# Editing a minibinder against CheW, side chain by side chain

The target was the bacterial chemotaxis protein CheW: MDPSAVGEQILQLVSFTLEKEEYAVDILKVQEINRITEITKVPNAPDYVEGVINLRGKVIPVIHLRKKFGLYHKDSDDSSRIIIMDINGITYGIIVDSVSEVLRIPAGTVEPAPPMAATMSSRFIQGIAKLENRLIILIDIDKLIGEAV

The starting design was a minibinder of 75 residues: EPEYKKVKVSKEKVERVFEAYQALLRRLDEDDDGISFEDVSDILGDDDDGDEDFYPYAYYRDYYGNNYLYYRRRR

The predicted pose of the binder on its target:
Amino acid sequence: MDPSAVGEQILQLVSFTLEKEEYAVDILKVQEINRITEITKVPNAPDYVEGVINLRGKVIPVIHLRKKFGLYHKDSDDSSRIIIMDINGITYGIIVDSVSEVLRIPAGTVEPAPPMAATMSSRFIQGIAKLENRLIILIDIDKLIGEAV
Amino acid sequence: EPEYKKVKVSKEKVERVFEAYQALLRRLDEDDDGISFEDVSDILGDDDDGDEDFYPYAYYRDYYGNNYLYYRRRR
């Protein structure tokens, strides 16, 4: 049976941080993780669009996830990364504060997000996973990026 | 057009792939430019007889306890 068929699904995720919170996205969406490079600003772009980069001859839009979530802006540092993602056939760079690890989480253990911050990011939250002493916020990156762009 | 293949594997193989991804991510703490997930195959090395055009990227376990790895084609 195929992945879409009945079975115990194990989510494989890449986890990353914004401020003091840990987030994760489907590993299927991730291709590369790079250090911050010079980003060319794009006039009249939404505030959360940091600009574009040249990735081996391909122009990639770069989104600053802190700004997309409406979090306090912080300048990038040595831990900051650009996660290169293939989202609906389009490649994006996503700036995060740090990248943590690859996680395996049984899909049945993912809990629905509480409806406390409905306007900021709750529409893009796939759920909440508990791992040991950590709460990990699973992001539906297709929905997040689809509304942004 | 999907460029992937699904391969039934041992649980031990699944664990080696998972650890290879963890090792790959630890390279971000080194003085590297970055990582490509295709490079997981370099870490697996001689422990993996996989097709050189593909690399493992996802894991699925069915109701019978069989383990599968999904491989996607290198770009």
């Amino acid at each position: 049976m195929d992945p879409s068929a009945v079975g115990e699904q194990i989510l494989q995720l890449v986890s990353f941080t914004l401020e003091k919170e840990e987030y994760a996205v489907d590993i299927l969406k991730v291709q590369e993780i790079n250090r911050i490079t010079e980003i060319t600003k794009v006039p009249n772009a939404p505030d959360y669009v940091e600009g574009v980069i040249n990735l081996r001859g391909k122009v990639i839009p770069v989104i600053h996830l802190r700004k997309k979530f409406g979090l306090y802006h912080k300048d990038s540092d040595d831990s900051s990364r650009i996660i290169i993602m293939d989202i609906n056939g389009i490649t994006y760079g996503i700036i995060v504060d740090s990248v943590s690890e690859v996680l395996r989480i049984p899909a049945g253990t993912v809990e629905p997000a509480p409806p406390m911050a409905a306007t900021m990011s709750s529409r893009f939250i796939q759920g909440i996973a508990k791992l040991e002493n950590r709460l990990i916020i699973l992001i539906d990156i297709d929905k997040l990026i689809g509304e942004a762009v | 057009e999907p460029e992937y293949k699904k391969v039934k594997v041992s649980k031990e193989k699944v664990e080696r792939v998972f650890e290879a991804y963890q090792a790959l991510l630890r390279r971000l703490d080194e003085d590297d430019d970055g990582i490509s997930f295709e490079d997981v195959s370099d870490i697996l090395g001689d422990d993996d007889d996989g097709d050189e055009d593909f690399y493992p990227y996802a894991y699925y376990r069915d109701y019978y306890g069989n383990n599968y790895l999904y491989y996607r084609r290198r770009r």

The site centred on two stretches of CheW, Ile27 to Arg35 and Val99 to Arg104. The binder's first helix lay along the latter, with its Phe18, Tyr21, Gln22 and Leu25 gathered around the target's Val102 and its Glu15 paired with the target's Arg104. Binder Ile35 and Phe37 held the other stretch through backbone hydrogen bonds and nonpolar packing, while the binder's third and fourth strands met CheW's Leu28.

All structures and outcomes here were computed, so each change in binding is a prediction and not a measurement. Every trial was built on the best design so far, called the current lead, and compared with it.

## Trial 1: Ile35Ala, Tyr59Glu and Arg75Gln

The binder received alanine in place of Ile35, glutamate in place of Tyr59 and glutamine in place of Arg75. Predicted binding was about the same, and the starting design remained the current lead.

Ala35, in the second strand, kept the backbone hydrogen bond to CheW's Ile33 but lost the packing against it. Glu59, in the third strand, left the target's Ile10 for Gln12 and a salt bridge with Arg104. At the binder's tail, Gln75 removed a positive charge near CheW's Arg56. Gains and losses may have cancelled.

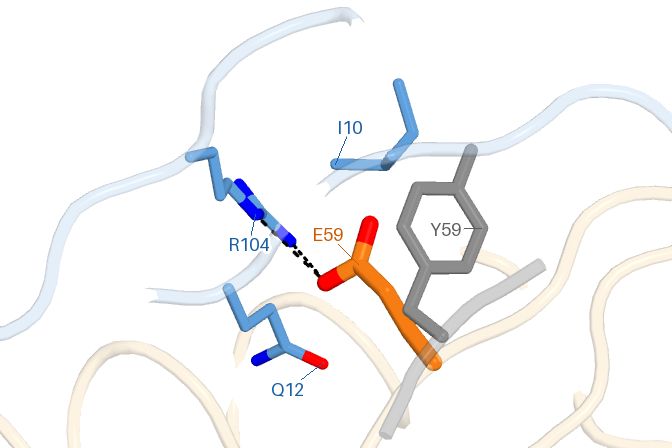
Glutamate in place of binder Tyr59 near CheW's Ile10, Gln12 and Arg104, with the old side chain gray, the new one orange and target residues blue. These views use one predicted model apiece and draw its polar contacts as dashes; the text follows the consensus of the predictions, so the two can differ.

## Trial 2: Gln22Asn and Tyr57Phe

Asparagine in place of Gln22 and phenylalanine in place of Tyr57 left predicted affinity essentially unchanged, and neither was kept. The shorter amide still hydrogen-bonded to the backbone of CheW's Val102. The ring at binder position 57 still rested on the target's Leu28, suggesting that its hydroxyl had added little.

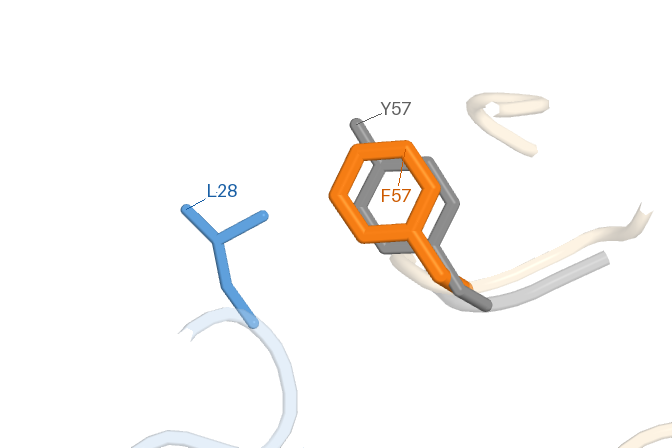
Phenylalanine in place of binder Tyr57, beside CheW's Leu28.

## Trial 3: Ile35Phe and Tyr70Ile

Phenylalanine in place of Ile35, with isoleucine in place of Tyr70, gave a predicted loss. The variant could not be placed reliably on CheW, so its contacts were unknown. Binder Ile35 had sat against the target's Ile33, whereas Tyr70, in the fourth strand, had no lasting contact. A bulky ring may have disturbed the strand pairing, though the edits were not tested separately.

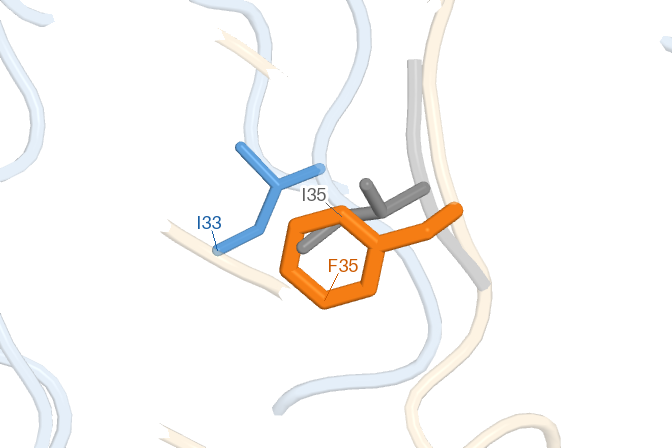
Phenylalanine in place of binder Ile35, with CheW's Ile33.

## Trial 4: Ala58Leu and Tyr70His

With leucine in place of Ala58 and histidine in place of Tyr70, the design was expected to bind about as well as the current lead, which stayed. The larger side chain at position 58 touched CheW's Gln12 instead of its Leu28, apparently an even trade. Binder His70, like the tyrosine, found no steady partner.

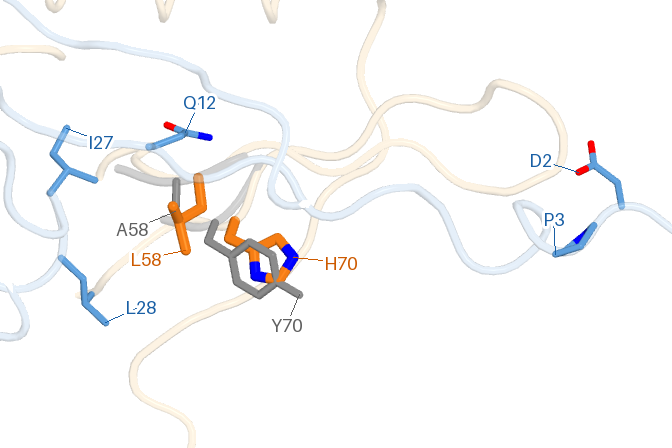
Leucine and histidine in place of binder Ala58 and Tyr70, with CheW's Asp2, Pro3, Gln12, Ile27 and Leu28.

## Trial 5: Phe37Leu, Tyr59Thr and Arg75Ser

This trial put leucine in place of Phe37, threonine in place of Tyr59 and serine in place of Arg75. Predicted affinity held level, and the edits were set aside.

Phe37, in the binder's second helix, had covered CheW's Val14, Ile27, Val30 and Ile33. Leucine retained Ile27, Val30 and the backbone bond to the target's Gln31, so a smaller nonpolar group seemed adequate. Binder Thr59 only grazed the target, and Ser75 made no stable contact.

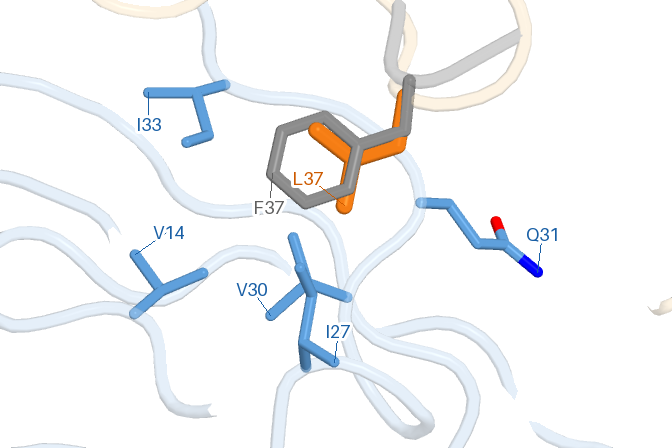
Leucine in place of binder Phe37, among CheW's Val14, Ile27, Val30, Gln31 and Ile33.

## Trial 6: Gly34Asp and Arg75Leu

Aspartate in place of Gly34 and leucine in place of Arg75 brought neither a predicted gain nor a loss. Where glycine had hardly reached the target, Asp34 lay against CheW's Asn34 and hydrogen-bonded to the backbone of its Arg35. Binder Leu75 met the target's Gln31. These added contacts were not enough to replace the current lead.

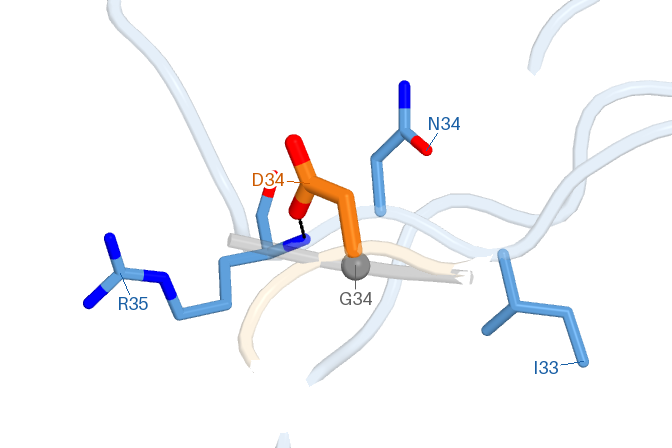
Aspartate in place of binder Gly34, alongside CheW's Ile33, Asn34 and Arg35.

## Trial 7: Glu15Gln, Gln22Trp and Tyr59Leu

Glutamine in place of Glu15, tryptophan in place of Gln22 and leucine in place of Tyr59 were predicted to weaken binding greatly. No dependable model of the complex emerged. Neutral glutamine could not keep the salt bridge to CheW's Arg104, and tryptophan may have been too large for the amide's spot beside the target's Val102. The tyrosine that had touched CheW's Ile10 was gone too, so the cause remained uncertain.

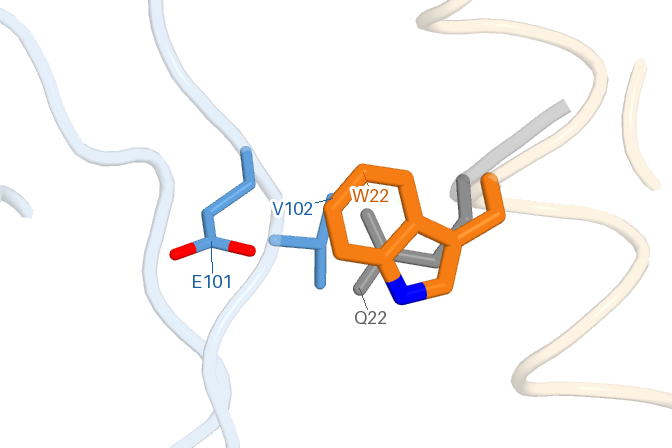
Tryptophan in place of binder Gln22, with CheW's Glu101 and Val102.

## Trial 8: Tyr21Gln and Gln22Asn

Glutamine in place of Tyr21 and asparagine in place of Gln22 were predicted to strengthen binding, and this variant became the current lead.

Gln21 gave up the tyrosine's contact with CheW's Ile27 but stayed on Val102, whose backbone still bonded to binder Asn22. Nearby, binder Phe37 gained the target's Val102, and binder Leu25 took over from binder Leu28 on the target's Val99. Smaller side chains may have let the helix settle more comfortably. Asn22 had been part of a neutral pair in trial 2, which pointed toward Gln21 or the combination.

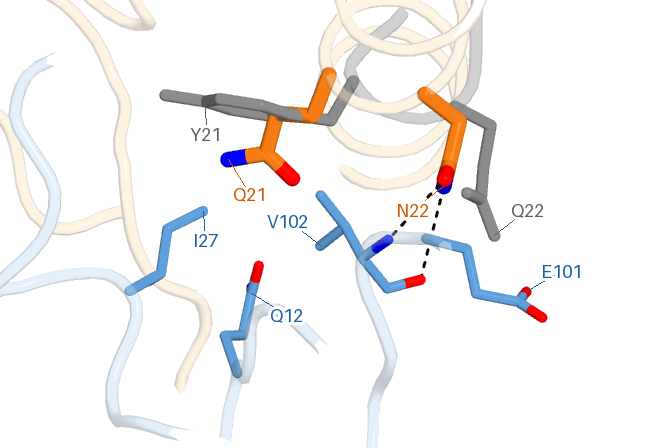
Glutamine and asparagine in place of binder Tyr21 and Gln22, with CheW's Gln12, Ile27, Glu101 and Val102.

## Trial 9: Asp31Gly and Phe54Tyr

With glycine in place of Asp31 and tyrosine in place of Phe54, predicted affinity increased, and both edits were carried forward. The contacts did not explain it. Binder loop position 31 only brushed CheW's Arg35 before and after, and position 54, in the third strand, had no consistent contact either way. Glycine may have eased the loop's turn, since it allows unusual backbone angles.

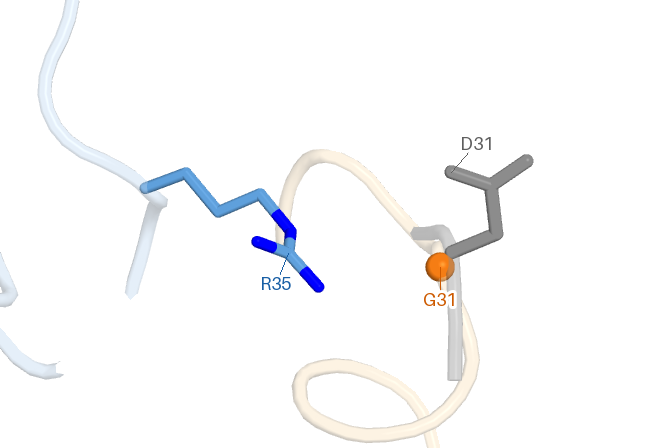
Glycine in place of binder Asp31, near CheW's Arg35.

## Trial 10: Ile35Trp, Phe37Arg and Asp62Thr

Next came tryptophan in place of Ile35, arginine in place of Phe37 and threonine in place of Asp62. Predicted binding was weaker.

The binder shifted on the target. Trp35 leaned on CheW's Glu32 and lost the backbone pairing with its Ile33, while Arg37 abandoned the nonpolar patch that phenylalanine had covered. Neighbouring hydrogen bonds to the target's Gln31 and Arg35 also went, and binder Thr62 stayed peripheral. A charge probably suited that patch poorly, and, as in trial 3, an aromatic residue at position 35 accompanied a predicted loss.

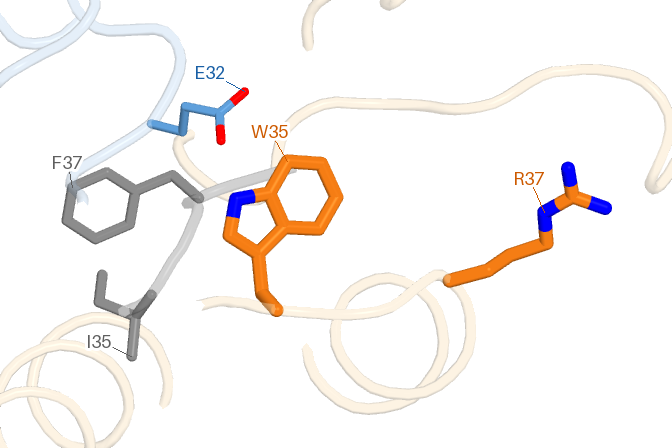
Arginine and tryptophan in place of binder Phe37 and Ile35 near CheW's Glu32, with the old binder laid onto the new pose.

## Trial 11: Leu25Ser and Asp32Pro

Serine in place of Leu25 and proline in place of Asp32 produced a large predicted loss, with no trustworthy bound arrangement. Binder Leu25 had covered CheW's Val99 and Glu101, a job for which serine was probably too small and polar. The backbone of binder Asp32 had bonded to the target's Arg35, and proline's rigid ring could have distorted that loop. Either edit might have been responsible.

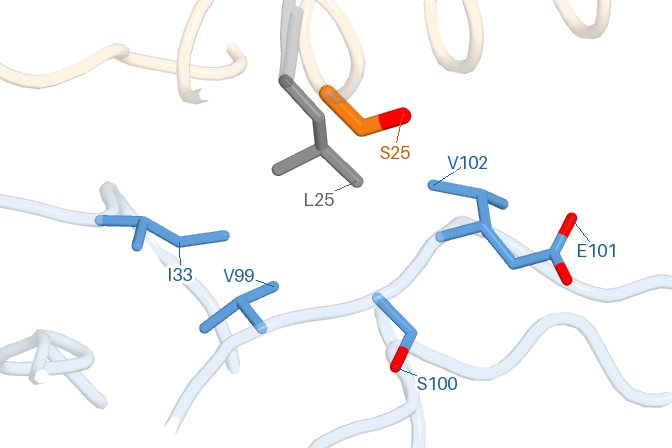
Serine in place of binder Leu25, with CheW's Ile33 and Val99 through Val102.

## Trial 12: Asp32Leu and Asp33Lys

Predicted binding hardly moved with leucine in place of Asp32 and lysine in place of Asp33, so the current lead stood. Both loop positions kept their hydrogen bonds to CheW's Arg35. Those bonds used the binder's backbone, which likely explained why even a charge reversal was tolerated.

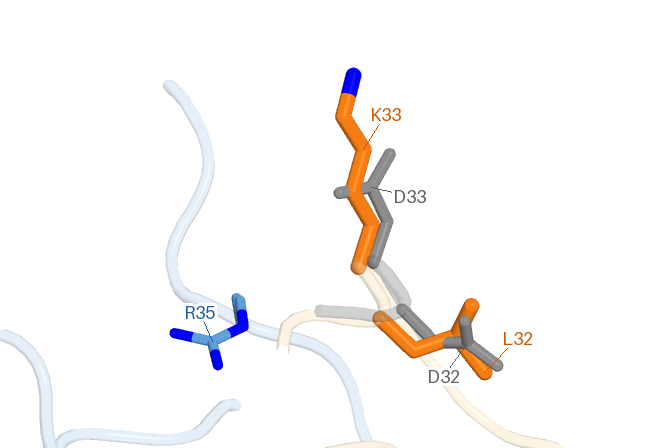
Leucine and lysine in place of binder Asp32 and Asp33, beside CheW's Arg35.

## Trial 13: Asp32Asn and Asp33Ser

Asparagine in place of Asp32 and serine in place of Asp33 made no appreciable difference to predicted affinity and were not retained. The backbone bonds to CheW's Arg35 survived again, supporting the idea that this loop's shape mattered more than its negative charges.

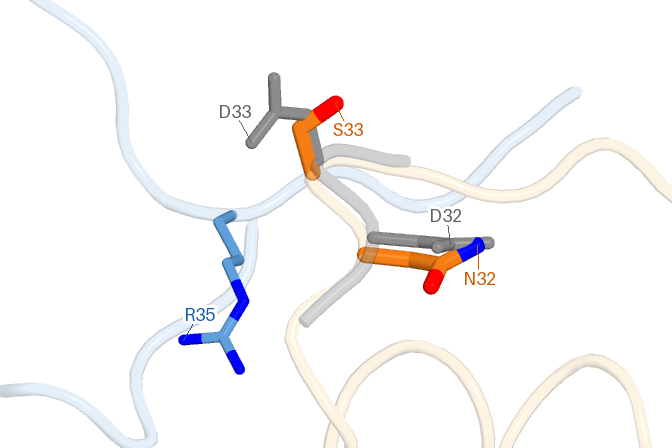
Asparagine and serine in place of binder Asp32 and Asp33, beside CheW's Arg35.

## Trial 14: Glu15Trp, Asn22Phe and Asp62Thr

A variant with tryptophan in place of Glu15, phenylalanine in place of Asn22 and threonine in place of Asp62 was expected to be a much weaker binder. Its position on CheW was unresolved. Binder Asp62 had scarcely touched the target, so the helix edits were the likelier cause: they removed the groups that bonded to CheW's Arg104 and Val102 backbone. As in trial 7, positions 15 and 22 changed together and their effects could not be separated.

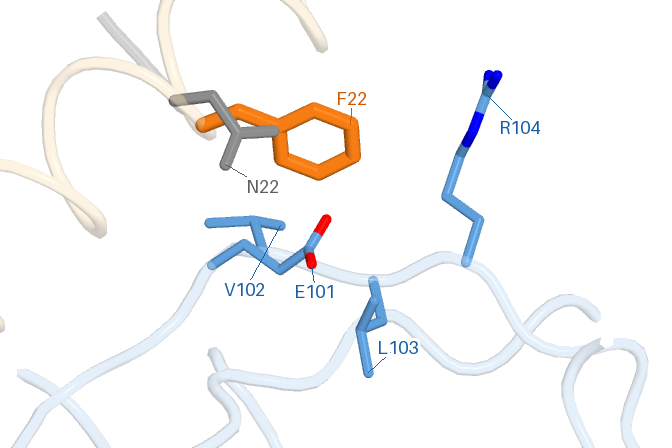
Phenylalanine in place of binder Asn22 near CheW's Glu101 through Arg104, with the variant laid onto the earlier design's pose.

## Trial 15: Leu25Tyr, Leu28Gly and Arg75Tyr

The binder took tyrosine in place of Leu25, glycine in place of Leu28 and tyrosine in place of Arg75. Predicted affinity decreased sharply, and the complex could not be modelled with confidence.

Binder Leu28 had nestled against CheW's Ile33, Asn34 and Arg81. Glycine removed that side chain and may have loosened the helix, while tyrosine may have fitted poorly over the target's Val99 and Glu101. Binder Arg75 had no steady contact to lose.

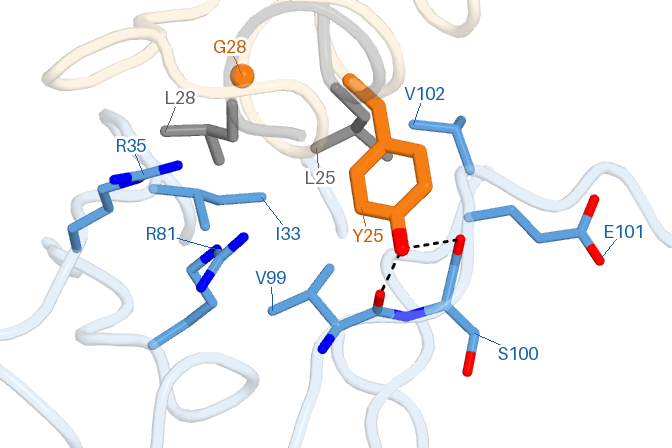
Tyrosine and glycine in place of binder Leu25 and Leu28, with CheW's Ile33, Arg35, Arg81 and Val99 through Val102.

## Trial 16: Asn22Met and Arg72Met

Methionine in place of both Asn22 and Arg72 was predicted to weaken binding. Met22 still touched CheW's Val102 and added Glu101, and Met72, in the fourth strand, still touched the target's Leu28. However, the hydrogen bonds to the backbones of CheW's Val102 and Leu28 were gone. Nonpolar contact seemed a poor substitute for satisfying those exposed backbone groups, at one position or both.

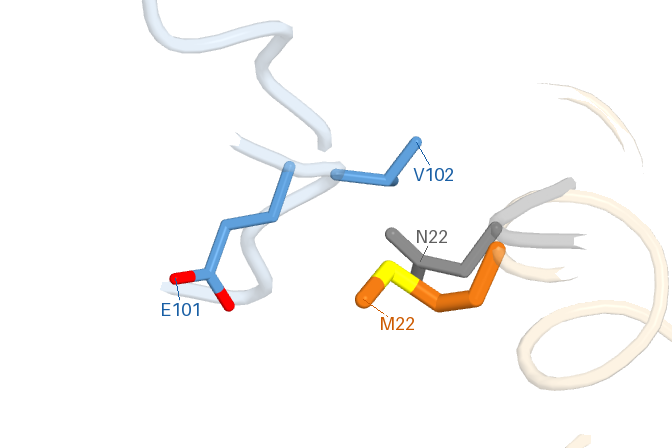
Methionine in place of binder Asn22, with CheW's Glu101 and Val102.

## Trial 17: Asp32Ala, Tyr57Leu and Tyr70His

Alanine in place of Asp32, leucine in place of Tyr57 and histidine in place of Tyr70 gave a large predicted gain. All three joined the current lead.

Leu57 reached CheW's Ile27 as well as its Leu28. Binder Ala58 regained contact with that same Leu28, and binder Arg72 bonded to the target's Val30 backbone, although binder Ser36 and Phe37 lost contacts with CheW's Gln31 and Ile33, respectively. Ala32 kept its backbone bond to the target's Arg35, and His70 had no regular partner. A snugger nonpolar fit around Leu57 was a plausible reason, but no variant isolated it.

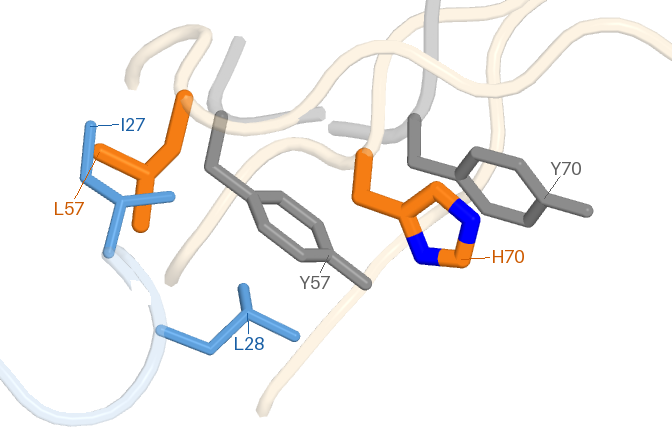
Leucine and histidine in place of binder Tyr57 and Tyr70, with CheW's Ile27 and Leu28.

## Trial 18: Phe18Tyr and Tyr63Glu

Tyrosine in place of Phe18 and glutamate in place of Tyr63 left predicted binding much as it was, and neither was adopted. Tyr18 preserved the ring's packing across CheW's Val102, Leu103 and Arg104 and added a hydrogen bond to the Val102 backbone. Glu63, in a binder loop, lost contact with the target's Val6. The effects may have been small or may have offset each other.

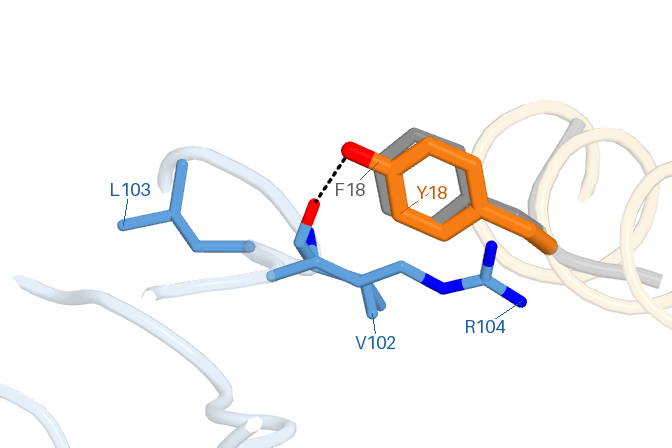
Tyrosine in place of binder Phe18, against CheW's Val102, Leu103 and Arg104.

## The final design

The best design overall came from trial 17: EPEYKKVKVSKEKVERVFEAQNALLRRLDEGADGISFEDVSDILGDDDDGDEDYYPLAYYRDYYGNNYLHYRRRR

It carried Gln21, Asn22, Gly31, Ala32, Tyr54, Leu57 and His70. Its interface was modelled with confidence, and it was expected to be a far stronger binder than the starting design.

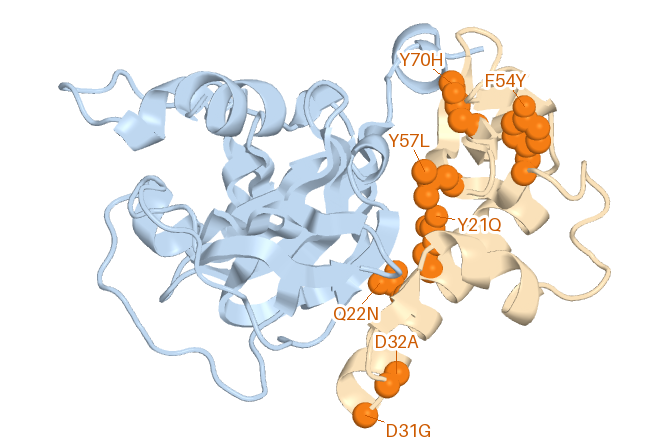
The whole final complex, with CheW pale blue, the binder pale orange and side chains that differ from the start as orange spheres.

## What CheW wants from a binder

Along CheW's Val99 to Arg104, the predictions favored a binder helix with glutamate at 15, an aromatic ring at 18, modest amides at 21 and 22, and leucine at 25. Another leucine at 28 reached the target's Ile33 and Arg81.

Along CheW's Ile27 to Arg35, they favored backbone hydrogen bonds from binder positions 32, 33, 35 and 37, with an aliphatic side chain at 35 and phenylalanine or leucine at 37. The best design also had leucine at 57 over the target's Ile27 and Leu28, and arginine at 72 bonding to the neighbouring backbone. Binder positions 32, 33, 59 and 75 accepted varied side chains.

The things to avoid were inferred from combined edits: aromatics at 35, a charge at 37, proline at 32, replacing the leucines at 25 and 28, and giving up the polar bonds at 15, 22 and 72. Overall, the predictions favored well-sized nonpolar groups set between hydrogen bonds to CheW's exposed backbone.